A tyrosine on one of the target's helices anchors the site we are looking at, flanked by arginines and lying next to strands that carry hydrophobic side chains. The target is the ribonuclease P protein component from a Bacillota bacterium, and our binder is a nanobody. All structures and binding effects here come from a prediction model, with nothing measured at the bench.

The target: MKREQRLTRREDFRRVYRNGSIKFGRYLVVHLLPVTDGSTKVGISVSKKVGNAVVRNRVKRRLREIVRLNWEQLPERHYVVFGAKAKSRYASHQQLQADFHQLLKV

The starting nanobody: QVQLQESGGGLVQPGGSLRLSCAASGFTLRYYLMRWYRQAPGEEREFVAFIFDDDDFINYADSVKGRFTISRDNGKNTLYLQMNSLKPEDTAVYFCVAQGSGQTASWGQGTQVTVSS

A model of the two together, with the target as the first chain:
């Protein structure tokens, strides 16, 4: 993910959690907030139940790669936060990618 | 029909503790994103915490991190907020909020928490 594509500000994460809609998948959850004054940005959060820091960083890295390679499937002018659920520690790349695509279907 | 009823608010001294409850009916709480918000007099509603069903995916506002704990009991279909080390600035009406996948959020009526010496 490019630096300008990342959601990094604490206030922006709060906006998404406070006001965003949500969709649930098997491994992932996605929070979606339309924005009128910016481009699409992505944040990633990994549940502590996924595992220790090594396991969580691995899942986060995999999810960042999926987002990078599939950027065109994200809605325009949205703040998007992905949450990785505990089952994601056991998910293959293809399983996470399939979940990603299902969550972003209209 | 989604219904939420908060309880457990009250008057407490600074440094004290309260446990809020939110009884859910008309839906299964474990399949919903559950949130707590609060609103102080003259202020906008402020995010406090959320919990996601399966894996205790949990997030807190910075102002309450380390002091508040969100939890749920799926068997009782009830959401909780344990509030420790309460401060006067925690004084607010606290709202339970439920949101299903692809749905708009449903709000409870709120419970008053007052922290004063």
């Amino acid at each position: 993910m490019k630096r300008e594509q990342r959601l990094t500000r604490r206030e922006d994460f709060r906006r998404v959690y406070r006001n965003g809609s949500i969709k649930f998948g098997r491994y992932l959850v996605v929070h979606l907030l339309p924005v009128t004054d910016g481009s699409t940005k992505v944040g990633i959060s990994v549940s502590k139940k996924v595992g220790n820091a090594v396991v969580r960083n691995r899942v986060k890295r995999r999810l960042r790669e999926i987002v990078r390679l599939n950027w065109e499937q994200l809605p325009e002018r949205h703040y998007v936060v992905f949450g990785a659920k505990a089952k994601s520690r056991y998910a293959s790349h293809q399983q996470l990618q399939a979940d990603f695509h299902q969550l972003l279907k209209v | 029909q989604v219904q939420l009823q908060e309880s457990g608010g009250g008057l407490v001294q600074p440094g004290g503790s309260l446990r809020l409850s939110c009884a859910a009916s008309g839906f299964t709480l474990r399949y919903y994103l559950m949130r707590w918000y609060r609103q102080a007099p003259g202020e906008e509603r402020e995010f406090v915490a959320f919990i996601f069903d399966d894996d205790d995916f949990i997030n807190y506002a910075d102002s309450v991190k380390g002091r508040f704990t969100i939890s749920r009991d799926n068997g009782k279909n009830t959401l909780y907020l344990q509030m420790n080390s309460l401060k006067p600035e925690d004084t607010a009406v606290y709202f339970c909020v439920a949101q299903g996948s692809g749905q708009t959020a449903s709000w409870g009526q709120g419970t008053q928490v007052t922290v004063s010496s």

Numbering runs sequentially along each chain, not by an antibody scheme, and every substitution is in the binder.

## Step 1: F57Y, Q99E

In CDR2, Phe57 rests on target Ser47 and Gly83; in CDR3, Gln99 skims the target around Ile22. The predicted effect is neutral, so the start remains the running best. Tyr57 hydrogen-bonds to target His31 and Glu99 to the target's Ile22 backbone. Binder Arg35, however, loses its bond to the target's Tyr17 backbone, which may offset those gains.

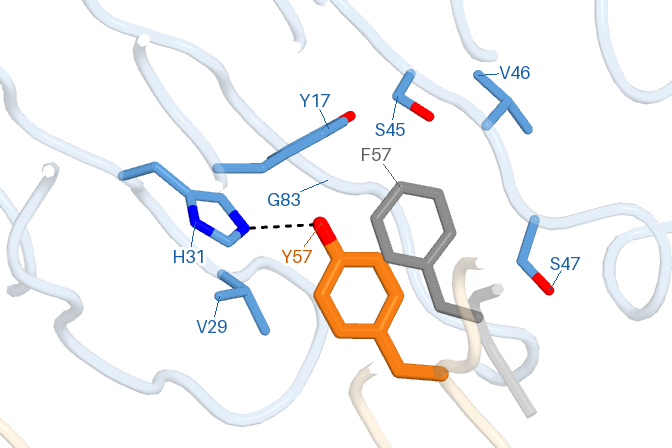
F57Y, old side chain gray and new orange, with target residues including Val29, His31 and Gly83 in blue. Only one of the repeated predictions is pictured each time, with dashes for its possible hydrogen bonds; a bond that most other predictions lack is treated as absent in the text.

## Step 2: Y31M, R35V, Q99V, S101I

Arg35 in CDR1 hydrogen-bonds to the target backbone at Tyr17 and Gly20, as Ser101 in CDR3 does at Phe24. Binder Tyr31 and Gln99 graze that phenylalanine. Predicted affinity decreases sharply, and no reliable pose emerges. Valine and isoleucine side chains cannot make those bonds, a plausible cause.

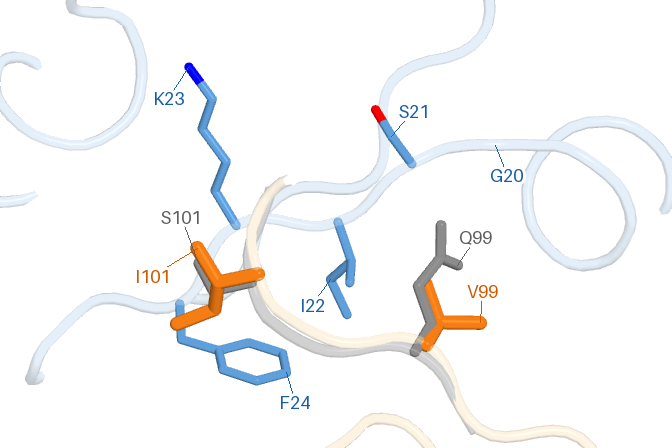
S101I and Q99V, overlaid on the earlier pose, beside target Gly20 through Phe24.

## Step 3: Y32D, L33I, D56N

In CDR1, Tyr32 brushes target Phe24 and Leu33 sits against target Ile22, while Asp56 in CDR2 meets target Lys49. This combination is expected to hurt badly. The binder's placement becomes uncertain, leaving no contacts to explain why.

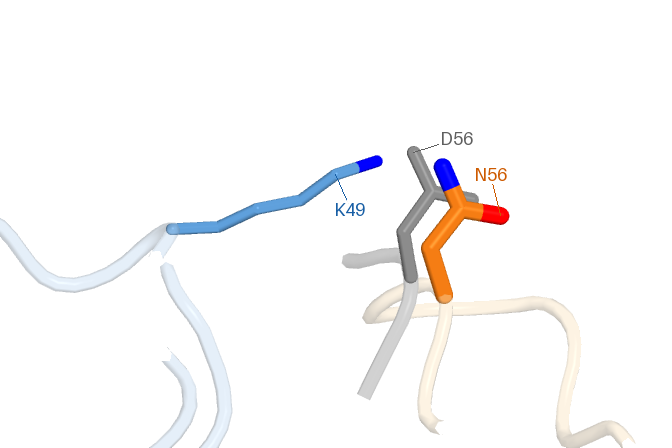
D56N beside target Lys49.

## Step 4: D56H, Q99E

Again we start from Asp56 on target Lys49 and Gln99 near target Ile22. The modelled interaction gets weaker, with no dependable pose. Since Q99E was tolerated in step 1, suspicion falls on removing an acid beside a lysine.

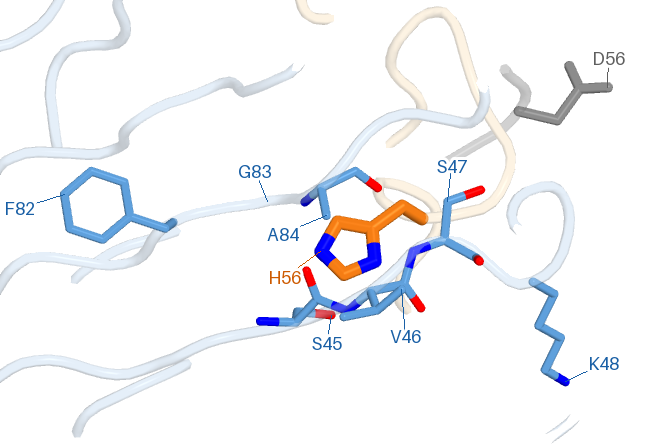
D56H, overlaid on the earlier pose, near target Ser47, Lys48 and Gly83.

## Step 5: R35Y, F57G

Here Arg35 holds the target backbone, and Phe57 covers target Ser47 and Gly83. The variant is far inferior by the score and cannot be placed confidently. Tyrosine probably cannot reproduce arginine's bonds, and glycine has no ring to pack; either could be responsible.

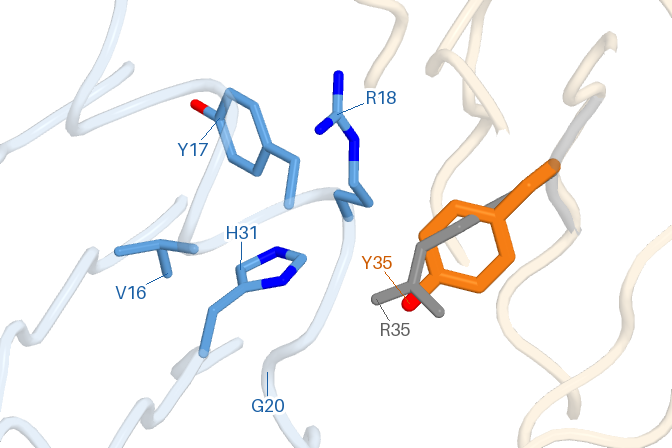
R35Y, overlaid on the earlier pose, near target Tyr17 and Gly20.

## Step 6: L33I, R35S, D55E

Leu33 contacts target Ile22, Arg35 bonds to the nearby backbone, and Asp55 in CDR2 just reaches target Lys49. The predicted effect is strongly negative. We have no trustworthy pose, but serine is probably too short to stand in for arginine.

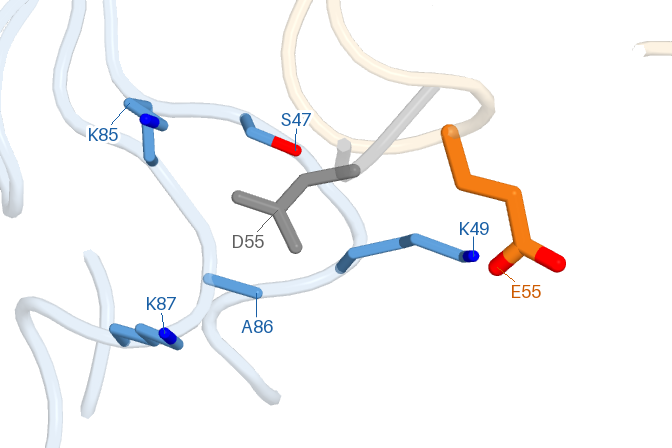
D55E, overlaid on the earlier pose, near target Lys49, Lys85 and Lys87.

## Step 7: F52Y, D54Q, Q99Y

Phe52 in CDR2 lies against target Phe24 and Val29. Asp54 lightly touches target Lys49, and Gln99 the target's Ile22 strand. Predicted affinity decreases steeply, and the pose is unresolved. Crowding by larger side chains or the lost charge might contribute.

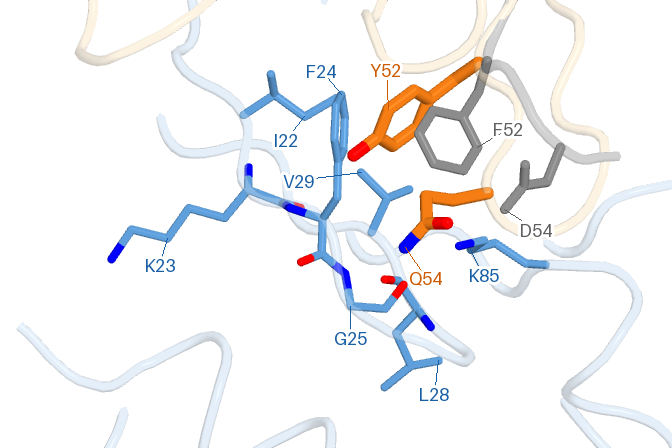
F52Y and D54Q, overlaid on the earlier pose, with target Phe24, Val29 and Lys85.

## Step 8: Q99R, S101D

Both positions face a target strand, Gln99 loosely and Ser101 through its bond to the Phe24 backbone. The pair is expected to hurt. With no settled pose, we can only suspect that arginine suits this basic surface poorly.

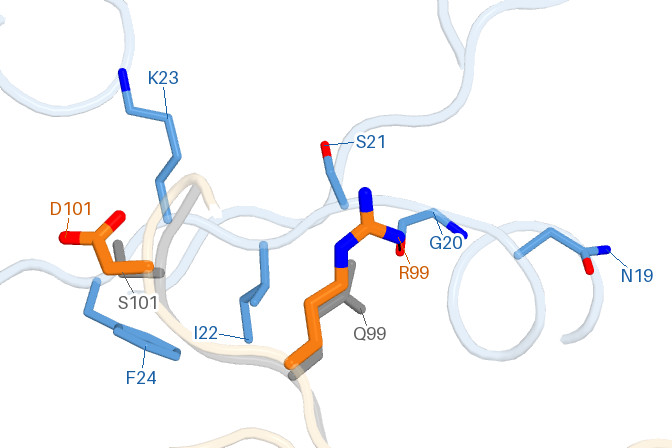
Q99R and S101D beside target Ile22, Lys23 and Phe24.

## Step 9: Y31F, F50W, S101G

Tyr31 and Ser101 adjoin target Phe24, while Phe50 in CDR2 leans on target Tyr17. The modelled interaction gets much weaker, and the placement is unreliable. Tryptophan may be too bulky, and glycine gives up serine's hydroxyl, but we cannot separate these effects.

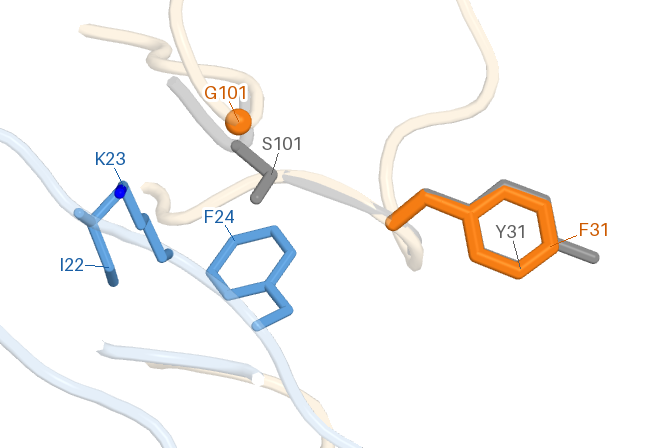
S101G and Y31F, overlaid on the earlier pose, with target Ile22, Lys23 and Phe24.

## Step 10: Y31M, F52V, Q99E

Tyr31 and Gln99 make only glancing contact with the target strand, and Phe52 touches target Phe24 and Val29. Predicted affinity increases, and all three substitutions enter the running best. Met31 now presses on target Phe24, Val52 on target Ile22 and Phe24, and Glu99 on that isoleucine. Binder Asp56 also reaches target Lys85. Together they seem to fit the strand more closely.

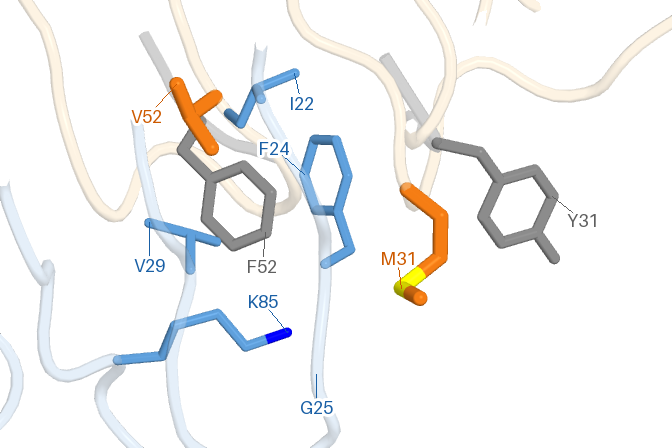
F52V and Y31M with target Ile22, Phe24 and Val29.

## Step 11: Y32K, N59Y

In this running best, Tyr32 grazes target Phe24, and Asn59 in CDR2 scarcely meets target Tyr17. The predicted effect is positive, so we carry both forward. Lys32 stays peripheral, whereas Tyr59 lies against target Arg14 and Tyr17 and hydrogen-bonds to the arginine. The ring's longer reach is the likelier explanation, though it is not tested alone.

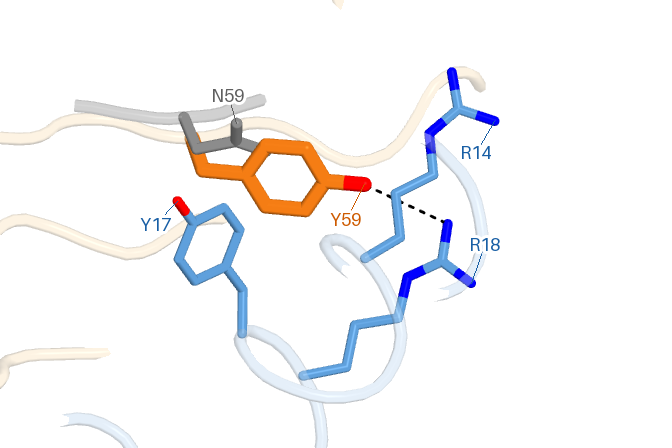
N59Y with target Arg14, Tyr17 and Arg18.

## Step 12: D56H, F57Y

Asp56 now hydrogen-bonds to target Ser47 and the target's Ala86 backbone. Phe57 covers a target patch including Val29, Ser47 and Gly83. By the score, the variant is inferior. Tyr57 bonds to target His31, but His56 merely touches Ala86, and binder Arg35 and Tyr37 each lose a bond to the target backbone. Losing aspartate's network may outweigh the gain.

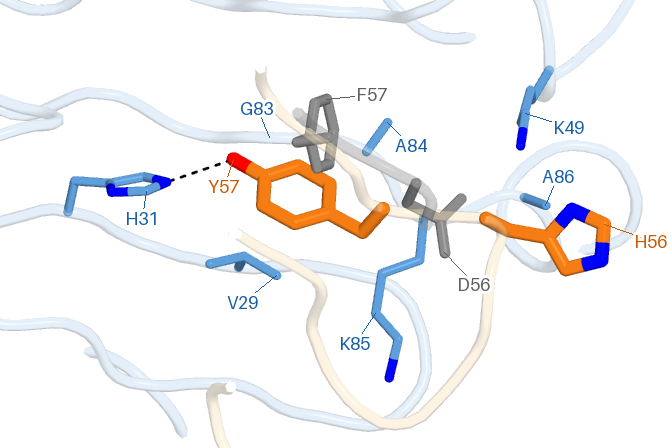
F57Y and D56H with target His31, Lys85 and Ala86.

## Step 13: K32Y, L33A, F57Y, A105P

Lys32 skims target Phe24, Leu33 contacts target Ile22, and Phe57 covers the same patch; Ala105 in CDR3 has no steady partner. The modelled interaction gets stronger, making this the running best. Tyr57 bonds to target His31, while Ala33 keeps its contact. Binder Arg35 and Phe50 join it on target Ile22, and Phe50 also meets His31, although a few contacts elsewhere disappear. Perhaps the smaller alanine lets its neighbours close in, but no single substitution can take the credit.

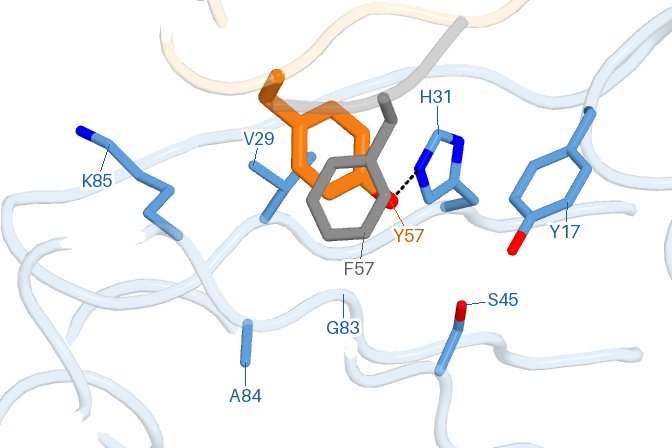
F57Y with target Val29, His31 and Gly83.

## Step 14: A33L, Y57F, S101D

Ala33 sits on target Ile22, Tyr57 bonds to target His31, and Ser101 now only brushes target Lys23. Predicted affinity decreases greatly. Asp101 contacts target Lys23 and Phe24, and some earlier hydrogen bonds return, but the His31 bond and the new packing by binder Arg35 and Phe50 vanish. That arrangement probably matters, though S101D also appeared in the weaker design of step 8.

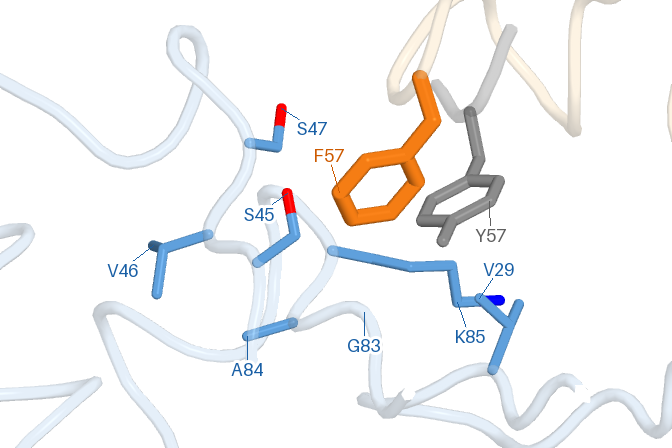
Y57F with target Val29, Ser47 and Gly83.

## Step 15: M31I, Y59M

Met31 is now at the fringe of target Phe24, and Tyr59 rests on target Tyr17. These substitutions are expected to hurt considerably. Both replacements keep similar contacts, so the local picture explains little. Elsewhere, despite some gains, binder Arg35 loses target Gly20, binder Phe47 loses target Arg18, and binder Val52 loses target Ile22, suggesting a poorer overall fit.

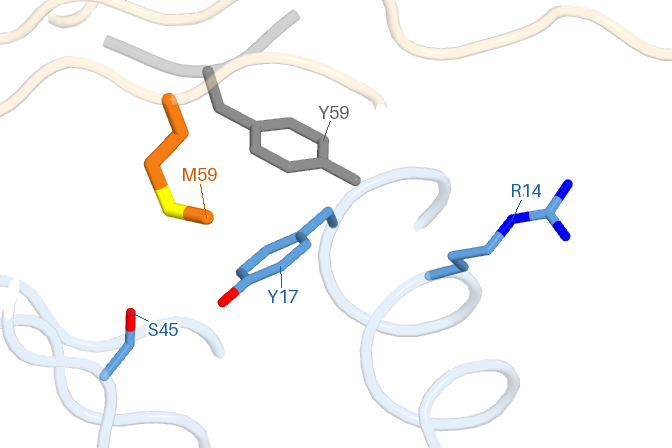
Y59M with target Arg14, Tyr17 and Ser45.

## Step 16: V52Y, Y57R, Y59M, S101H

Val52 touches target Ile22 and Phe24, Tyr57 target His31, and Tyr59 target Tyr17; Ser101 is marginal. The result is far inferior by the score. The binder shifts, with Tyr52 reaching target Val29 and His31 and Arg57 bonding to target Ser45. Binder Phe50 leaves Tyr17, and binder Lys65 approaches target Arg14. Extra bulk and charge repulsion are both plausible causes.

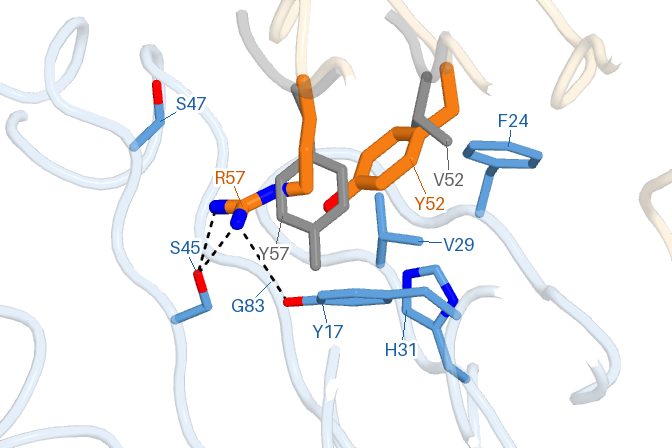
Y57R and V52Y, with the old binder overlaid on the new pose, near target Phe24, His31 and Ser45.

## Step 17: A33Y, V52A, D55L

Ala33 and Val52 share target Ile22, and the backbone of Asp55 bonds to target Lys49. The predicted effect is severely negative, with no convincing pose. Tyrosine may overfill its space, alanine may underfill its own, and leucine removes an acid near target lysines.

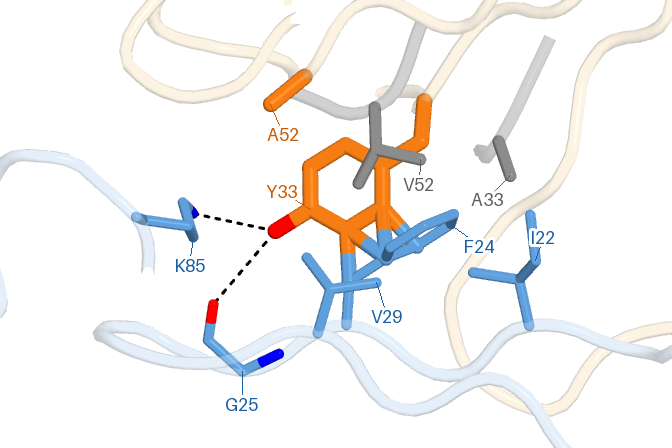
A33Y and V52A with target Ile22, Phe24 and Val29.

## What this target wants

The overall best comes from step 13 and is far superior to the start by the score, with a confidently predicted interface. It carries Y31M, L33A, F52V, F57Y, N59Y, Q99E and A105P, with position 32 back to tyrosine.

Its sequence: QVQLQESGGGLVQPGGSLRLSCAASGFTLRMYAMRWYRQAPGEEREFVAFIVDDDDYIYYADSVKGRFTISRDNGKNTLYLQMNSLKPEDTAVYFCVAEGSGQTPSWGQGTQVTVSS

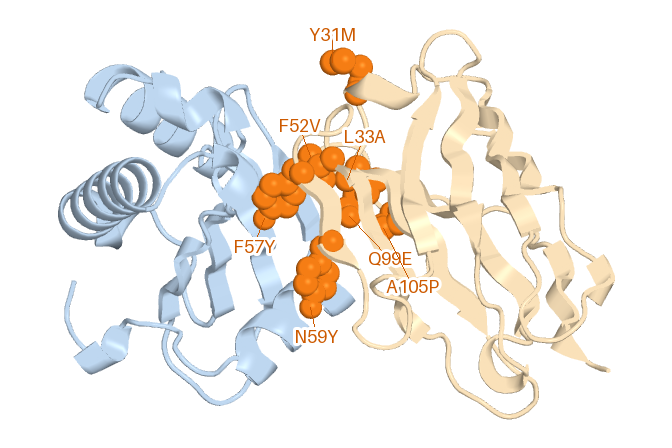
The final complex, target pale blue and binder pale orange, with side chains that differ from the start as orange spheres.

The predictions favor close packing around target Ile22 and Phe24, with compact side chains at binder positions 33 and 52. They favor aromatic rings alongside: Phe50 spanning target Tyr17, Ile22 and His31, Tyr59 on target Tyr17, and Tyr57 bonding to target His31. That last tyrosine accompanies a predicted gain only in the combination that includes Ala33.

Polar binder residues hold the target's backbone, with Arg35 at Gly20, Tyr37 at Arg18 and Glu99 at Ile22. Acids complement the basic rim, binder Asp53 pairing with target Lys85 and binder Asp62 with target Arg14.

The predictions disfavor designs that replace Arg35, put tyrosine at 33 or 52, swap Tyr59 for methionine, or remove acids from positions 54 to 56. Because these substitutions always came with others, take each as a lead to test on its own.